Student: The target is the LtfC/p132/Gp6 beta-sandwich domain-containing protein.

Target sequence: MMADLGYQPLKGKLLLTTGADWVCTLSTGKPWPEGTTCWVKVGDLPQWDAAVTETTGTASFVVQSAVTDPVADRTPYTIYLRYPGSPTTEFAWFEDQVKRTRK

Starting minibinder sequence: SSWREIFFILDDDGKRILYVEVDGNDIRILDKDDNLLARAERKSDGEIVRVYLDKNIRVDILFFQQGGLEIVMITVFIKN

Folding the sequences together gives this model.
């Protein structure tokens, strides 16, 4: 298993365009444990859950523009990754701000 | 390393399948029948590769490094 210090969040702007859905896939290319979950918190909004493909360590998001259009530029976001277990392991995978690509 | 990722994209005409293949610096986007839709070359680590499939679809591929692992973020922008 990976014995790294790699639980520090990665930085990357979450790019939103008015009128466009947010369709984003994150892939590690390596398997995740069975039952792994991934979600995004943007500001105070309810979380956005990913569809997870464990065999490739992949998290896929499709969030409709009706949900994302009200999100202001520079709103903080965090993407969380949770490995199953007793206890579970949760960590911030990505952490940065929304950037609106228009205006 | 070489890998392929499947995207299910919902547009006005229903569900559409795209494959994104990453082979070192070579990026290929394919349809459900393995027809090549677009090809791009990654210039260096940590950069964005931006691919336009038509006037309504843009695919951004970003590469991140964390703890010796390369994380690939693929974002599809669909405009109406």
């Amino acid at each position: 298993m990976m014995a790294d210090l790699g639980y520090q969040p990665l930085k990357g702007k979450l790019l939103l365009t008015t009128g466009a859905d947010w369709v984003c896939t994150l892939s590690t290319g390596k398997p995740w444990p069975e039952g792994t979950t991934c979600w995004v918190k943007v500001g105070d909004l309810p979380q956005w859950d990913a569809a997870v493909t464990e065999t490739t360590g992949t998290a896929s998001f499709v969030v409709q523009s009706a949900v994302t259009d009200p999100v202001a530029d520079r709103t903080p976001y965090t993407i969380y990754l949770r490995y199953p277990g007793s206890p579970t392991t949760e960590f911030a995978w990505f952490e940065d701000q929304v950037k609106r690509t228009r205006k | 390393s070489s890998w392929r990722e499947i995207f299910f994209i919902l547009d006005d005409d229903g569900k559409r399948i795209l494959y994104v293949e990453v082979d070192g610096n070579d990026i290929r986007i394919l349809d459900k029948d393995d027809n090549l839709l677009a090809r791009a070359e990654r210039k260096s680590d940590g950069e964005i590769v931006r691919v336009y499939l038509d006037k309504n679809i843009r695919v951004d591929i970003l590469f991140f490094q964390q703890g010796g692992l390369e994380i690939v973020m693929i974002t599809v922008f669909i405009k109406n």

Tutor: All the structures and binding effects we discuss are predicted by computation, not measured in a laboratory.

Student: Can the binder edit I71W be regarded as beneficial for engaging the target?

Tutor: No, it is predicted to be highly detrimental. I71, on the binder's seventh strand, nestles against target L10, T28, W93 and F94. With tryptophan there, the binder has no reliable placement, probably because the large ring cannot fit among those residues. The starting design remains our reference.

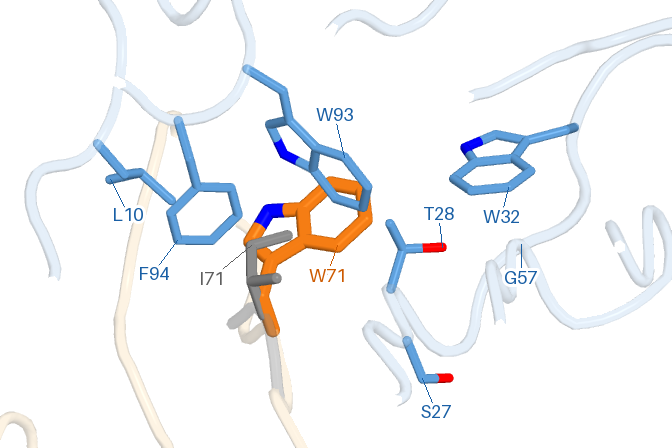
I71W laid onto the reference pose near target L10, T28, W93 and F94, with the old side chain gray, the new one orange and target residues blue. Dashes in these pictures mark polar contacts in a single prediction; the description keeps to bonds found in a majority of the models.

Student: How is binding affected by F64H?

Tutor: Very negatively, by prediction. F64, on the binder's sixth strand, rests against target L10 and F94, and the mutant has no dependable docking arrangement. Histidine keeps a ring, but a smaller, more polar one that likely suits these greasy neighbours poorly.

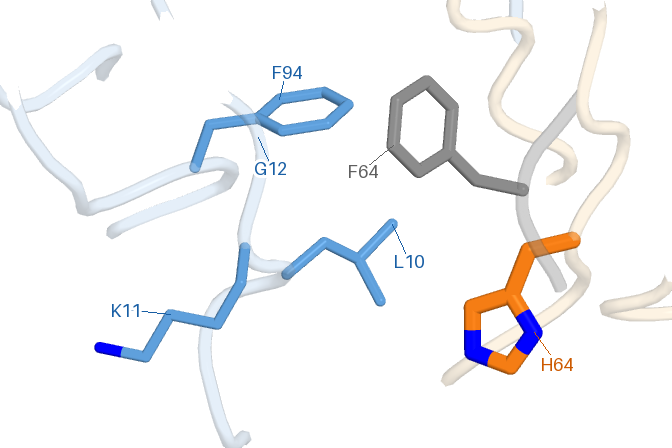
F64H beside target L10 and F94.

Student: Gain, loss or no change from F64L?

Tutor: A large predicted loss. Leucine is hydrophobic, yet the binder's position again becomes uncertain. Taken with histidine, this suggests that target L10 and F94 need the broad, flat, nonpolar face of phenylalanine. The reference keeps F64.

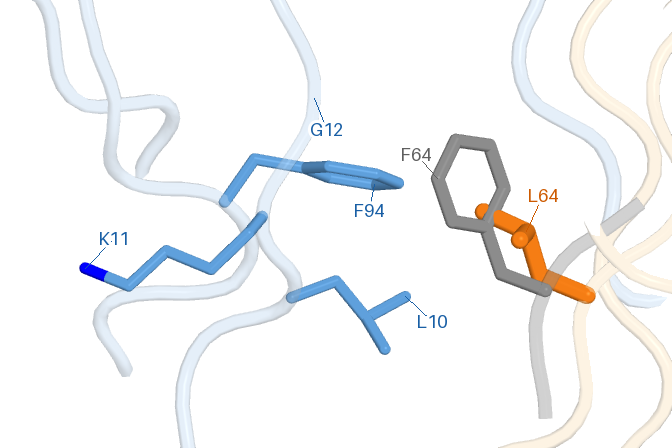
F64L beside target L10 and F94.

Student: Should I expect T75N to boost binding?

Tutor: Yes, a boost is predicted. On the seventh strand, threonine only grazes target V23 and C24, while asparagine grazes those and target L15. Such faint contacts don't really explain the gain. This mutant becomes the reference.

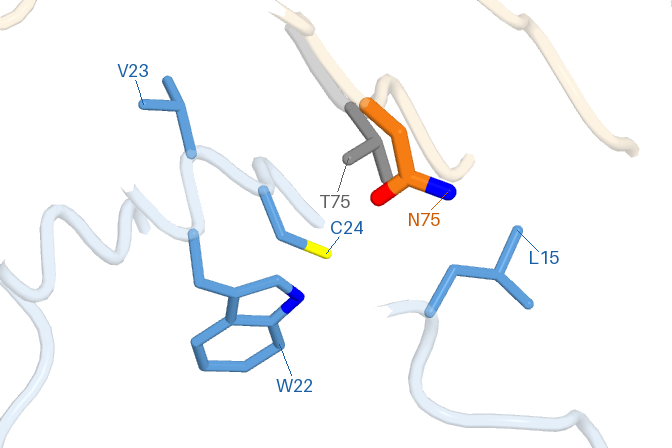
T75N near target L15, V23 and C24.

Student: Can I9P be considered helpful for binding?

Tutor: No, it is predicted to do great harm. I9, on the binder's first strand, just brushes target V23 and T25, but with proline no convincing complex emerges. Proline lacks a backbone NH and restricts the chain's shape, so it may disrupt the strand itself. I9 stays.

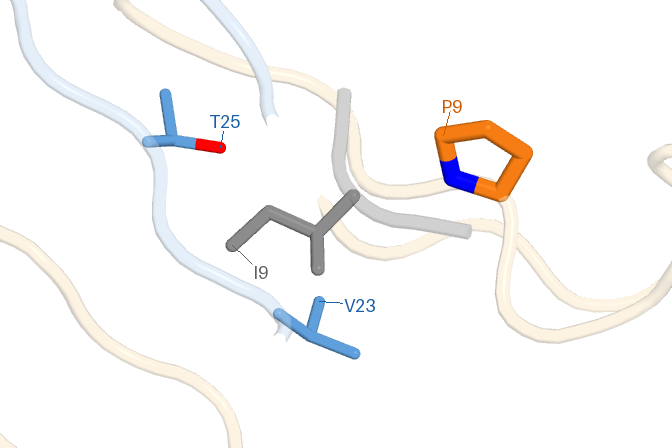
I9P laid onto the reference pose, near target V23 and T25.

Student: What does Q66F do to binding?

Tutor: It sharply weakens predicted binding. In the reference, Q66 on the sixth strand lies against target Y7 and L10, and hydrogen-bonds to target W93 and the backbone of Q8. Phenylalanine's side chain cannot make those bonds, which may be why this mutant cannot be placed with confidence.

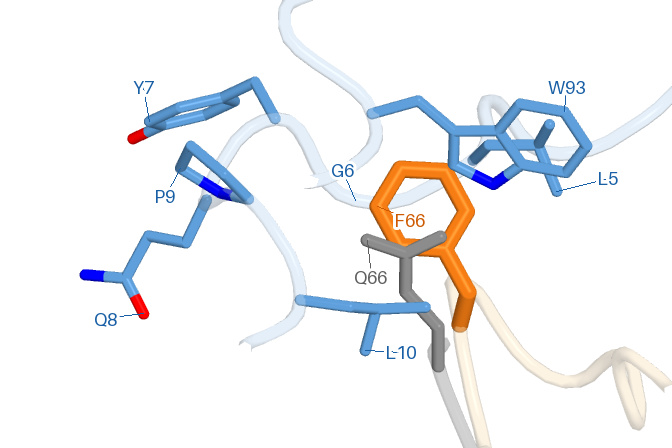
Q66F among target Y7, Q8, L10 and W93.

Student: Is R4K a gain, a loss or no change?

Tutor: Essentially no change in the prediction. Neither arginine nor lysine holds a lasting contact with the target from this first-strand position, and the positive charge is preserved. The reference keeps R4.

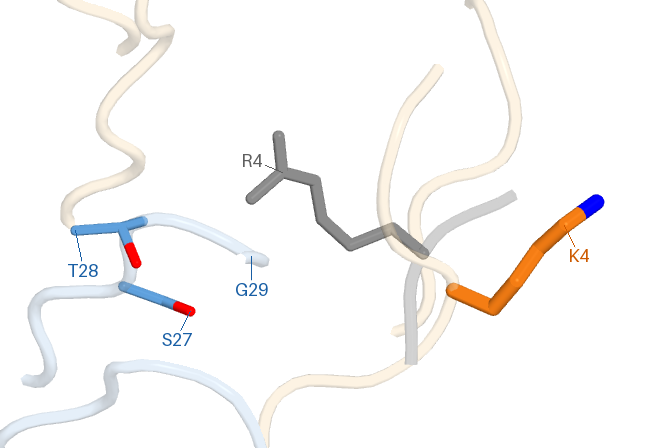
R4K with target S27, T28 and G29.

Student: Should I expect stronger binding from I71Q?

Tutor: No, expect a steep decline. Isoleucine's fit against target L10, T28, W93 and F94 gives way to an unresolved binding mode. Glutamine is probably too polar for this largely oily patch. Since tryptophan also fares badly, both size and hydrophobicity seem to matter.

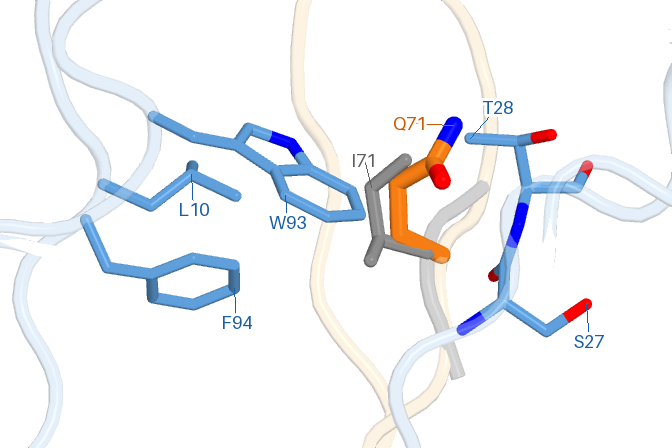
I71Q laid onto the reference pose, among target L10, T28, W93 and F94.

Student: Can N75I be regarded as beneficial?

Tutor: No, it is computed to be severely detrimental. Asparagine's light touch on target L15, V23 and C24 is replaced by a complex too uncertain to read. With asparagine ahead of threonine and isoleucine far behind asparagine, the position may prefer a polar side chain without branching next to the backbone. N75 stays.

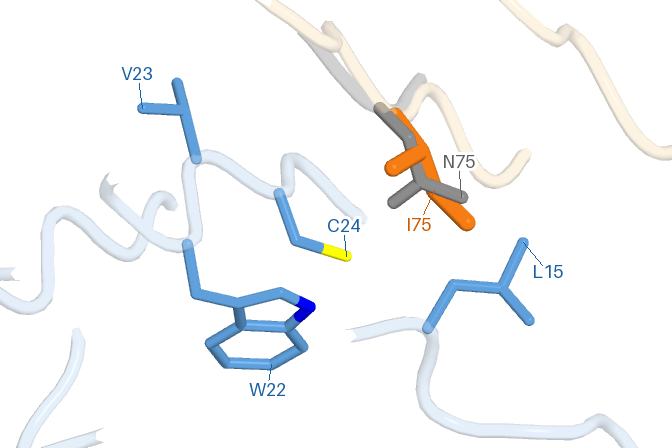
N75I near target L15, V23 and C24.

Student: How is binding affected by D12K?

Tutor: Positively, in the prediction. D12 sits in a binder loop close to target D21, which is also negative. Lysine only skims target Q64, so relief of that repulsion is the likelier explanation. The gain comes even though binder F7 loses its contact with target T25, and binder Q66 its bond to the target Q8 backbone. The reference now carries T75N+D12K.

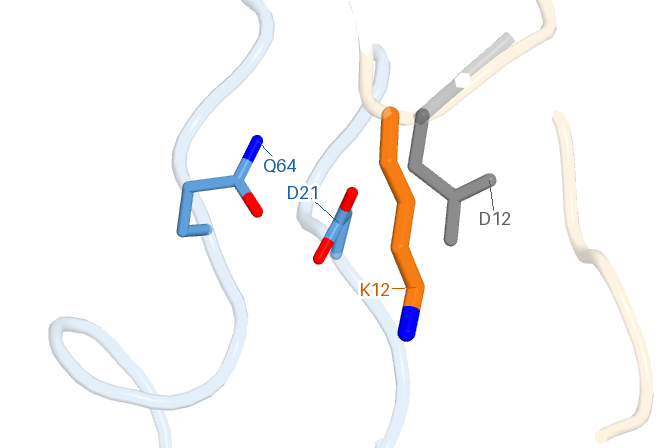
D12K with target D21 and Q64.

Student: Gain, loss or no change from Q66H?

Tutor: A heavy predicted loss. In the current reference, Q66 hydrogen-bonds to target Y7 and W93. Histidine still lies against target Y7 and L10, but bonds to the Q8 backbone instead. Glutamine's flexible amide seems to reach partners that neither ring tried here can satisfy, and it stays.

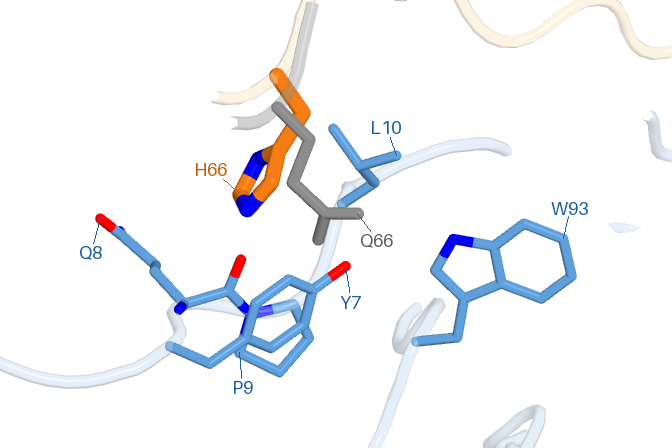
Q66H among target Y7, Q8, L10 and W93.

Student: Should I expect E70D to improve binding?

Tutor: No, expect a large drop. E70, on the seventh strand, makes only glancing contact with target S27 and T28, yet aspartate leaves the docking in doubt. The charge is the same, and the contacts don't account for the result. Aspartate's lower tendency to form strands may contribute.

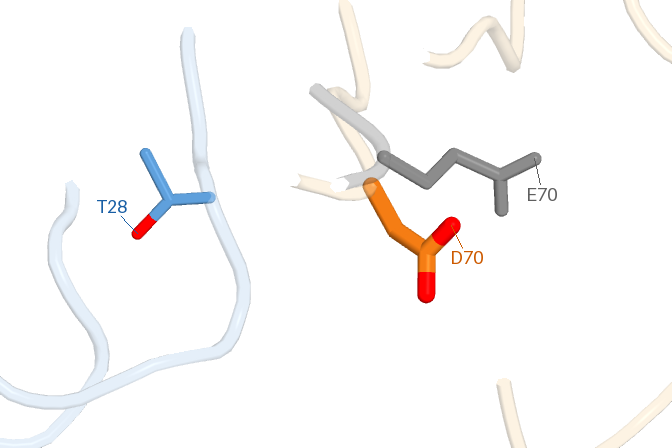
E70D beside target T28.

Student: Can I6H be counted as a benefit for engaging the target?

Tutor: No, it is predicted to be inconsequential. In this reference, neither isoleucine nor histidine at that first-strand position touches the target consistently, so there seems to be little to gain or lose. I6 is retained.

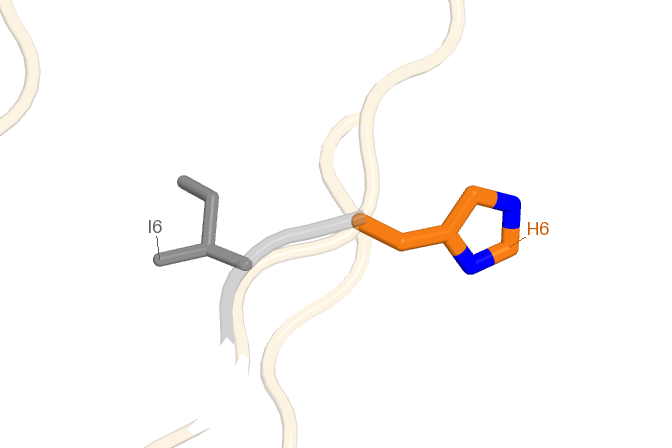
I6H with the reference binder laid onto the mutant's pose, and no target residue near enough to draw.

Student: How does binding respond to M73Q?

Tutor: Very negatively, as modelled. M73 reaches from the seventh strand to target C24, L26 and F94, whereas the mutant finds no trustworthy pose. Glutamine is similar in length, so the likely problem is putting a polar amide against a hydrophobic surface.

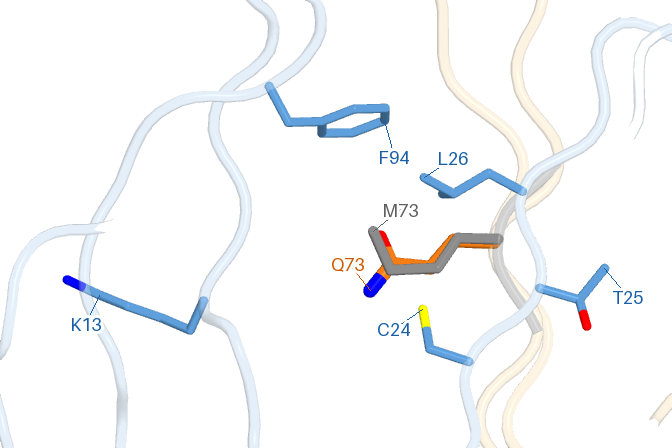
M73Q laid onto the reference pose, near target C24, L26 and F94.

Student: Does R4V bring a gain, a loss or no change?

Tutor: No real change is predicted. Valine, like the arginine it replaces, has no steady partner on the target. Even the positive charge appears dispensable in this reference, but with nothing gained, R4 stays.

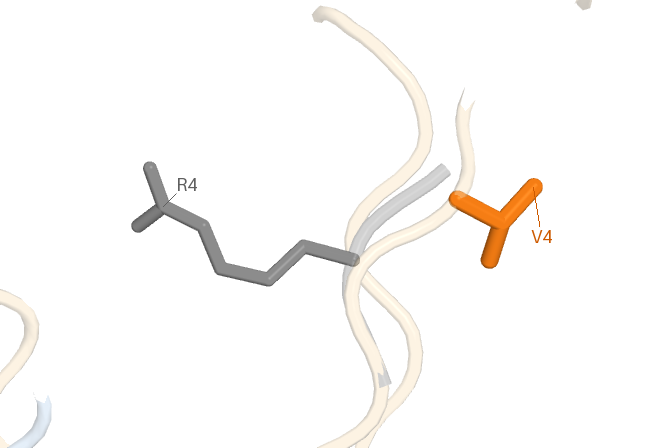
R4V with the reference binder laid onto the mutant's pose, and no target residue within drawing range.

Student: Should I expect a boost from V76W?

Tutor: No, expect a decline. Both residues sit against target V23 and pair with it through backbone hydrogen bonding from the seventh strand, so the contacts show no clear cause. Perhaps compact, strand-favoring valine supports that pairing better than bulky tryptophan. The reference keeps V76.

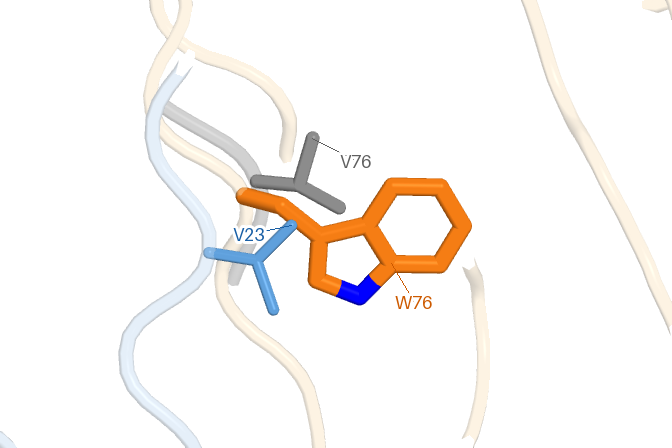
V76W beside target V23.

Student: Can I74M be regarded as good for binding?

Tutor: No, it is predicted to be very damaging. I74 pairs its backbone with that of target T25, and with methionine the binder has no well-defined position. Methionine could make the same backbone bond, so I infer that isoleucine's branched side chain helps hold the seventh strand in shape.

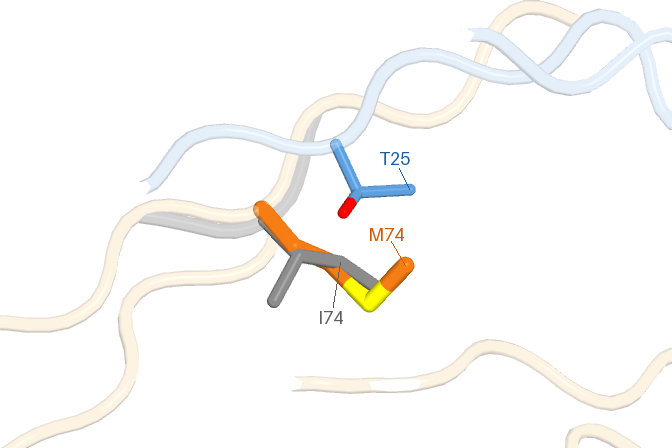
I74M beside target T25.

Student: How is binding affected by F8V?

Tutor: Very positively, by prediction. On the first strand, phenylalanine hardly meets target T25, while valine settles against it. Elsewhere, binder R4 gains hydrogen bonds to the backbone of target S27 and T28, and binder I9 now leans on target S60. The smaller side chain plausibly lets the whole strand lie closer. F8V joins the reference.

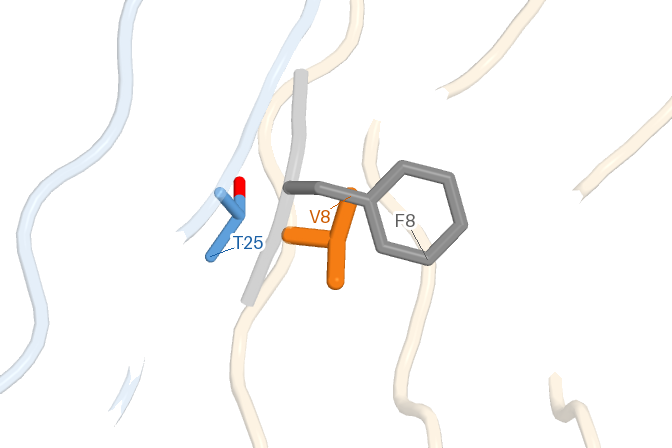
F8V beside target T25.

Student: Gain, loss or no change from V8H?

Tutor: A large computed loss. Histidine keeps only a trace of valine's contact with target T25. Binder R4 loses its bonds to the target S27 and T28 backbone, and binder I6 comes away from S27. New contacts, binder F7 with target S27 and binder M73 with target C24, don't compensate. As with phenylalanine, a ring here seems to keep the strand from seating well.

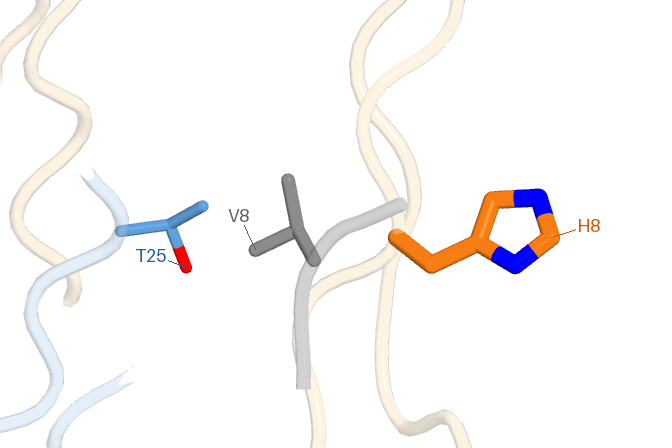
V8H beside target T25.

Student: Which design ranks best overall?

Tutor: The mutant carrying F8V+D12K+T75N. Its predicted binding is far better than the starting design's, and its interface is modelled with confidence.

Its sequence: SSWREIFVILDKDGKRILYVEVDGNDIRILDKDDNLLARAERKSDGEIVRVYLDKNIRVDILFFQQGGLEIVMINVFIKN

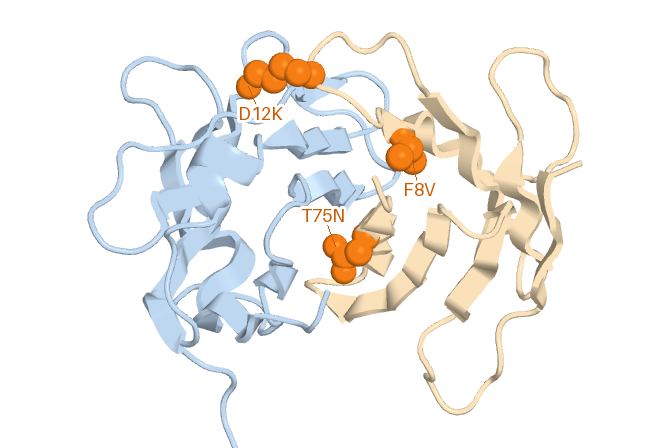
The whole final complex, with the target pale blue, the binder pale orange and the side chains of F8V+D12K+T75N as orange spheres.

Student: So what does this target want from a binder?

Tutor: The predictions favor a strand that pairs with the target's own, with binder V72, I74 and V76 bonding backbone to backbone with target S27, T25 and V23. Around it they favor well-fitted hydrophobic side chains: phenylalanine at binder position 64, isoleucine at 71 and methionine at 73, all meeting target F94. Binder L69 and F77 extend the contact to target K30 and L15, though neither is varied here.

Among polar binder residues, they favor glutamine at 66 for bonding to target Y7 and W93, asparagine at 75, and lysine over aspartate at 12, near target D21. On the first strand they favor a small valine at 8 against target T25. With it in place, binder R4 and I6 also engage the target, so their earlier tolerance of edits may no longer hold.

In the binder, the predictions argue against polar replacements at 64, 71 and 73, tryptophan at 71 or 76, rings at 8 or 66, isoleucine at 75 and proline at 9. Even the mild-looking F64L, E70D and I74M carry large predicted costs, so side-chain shape appears to matter here as well as chemical class.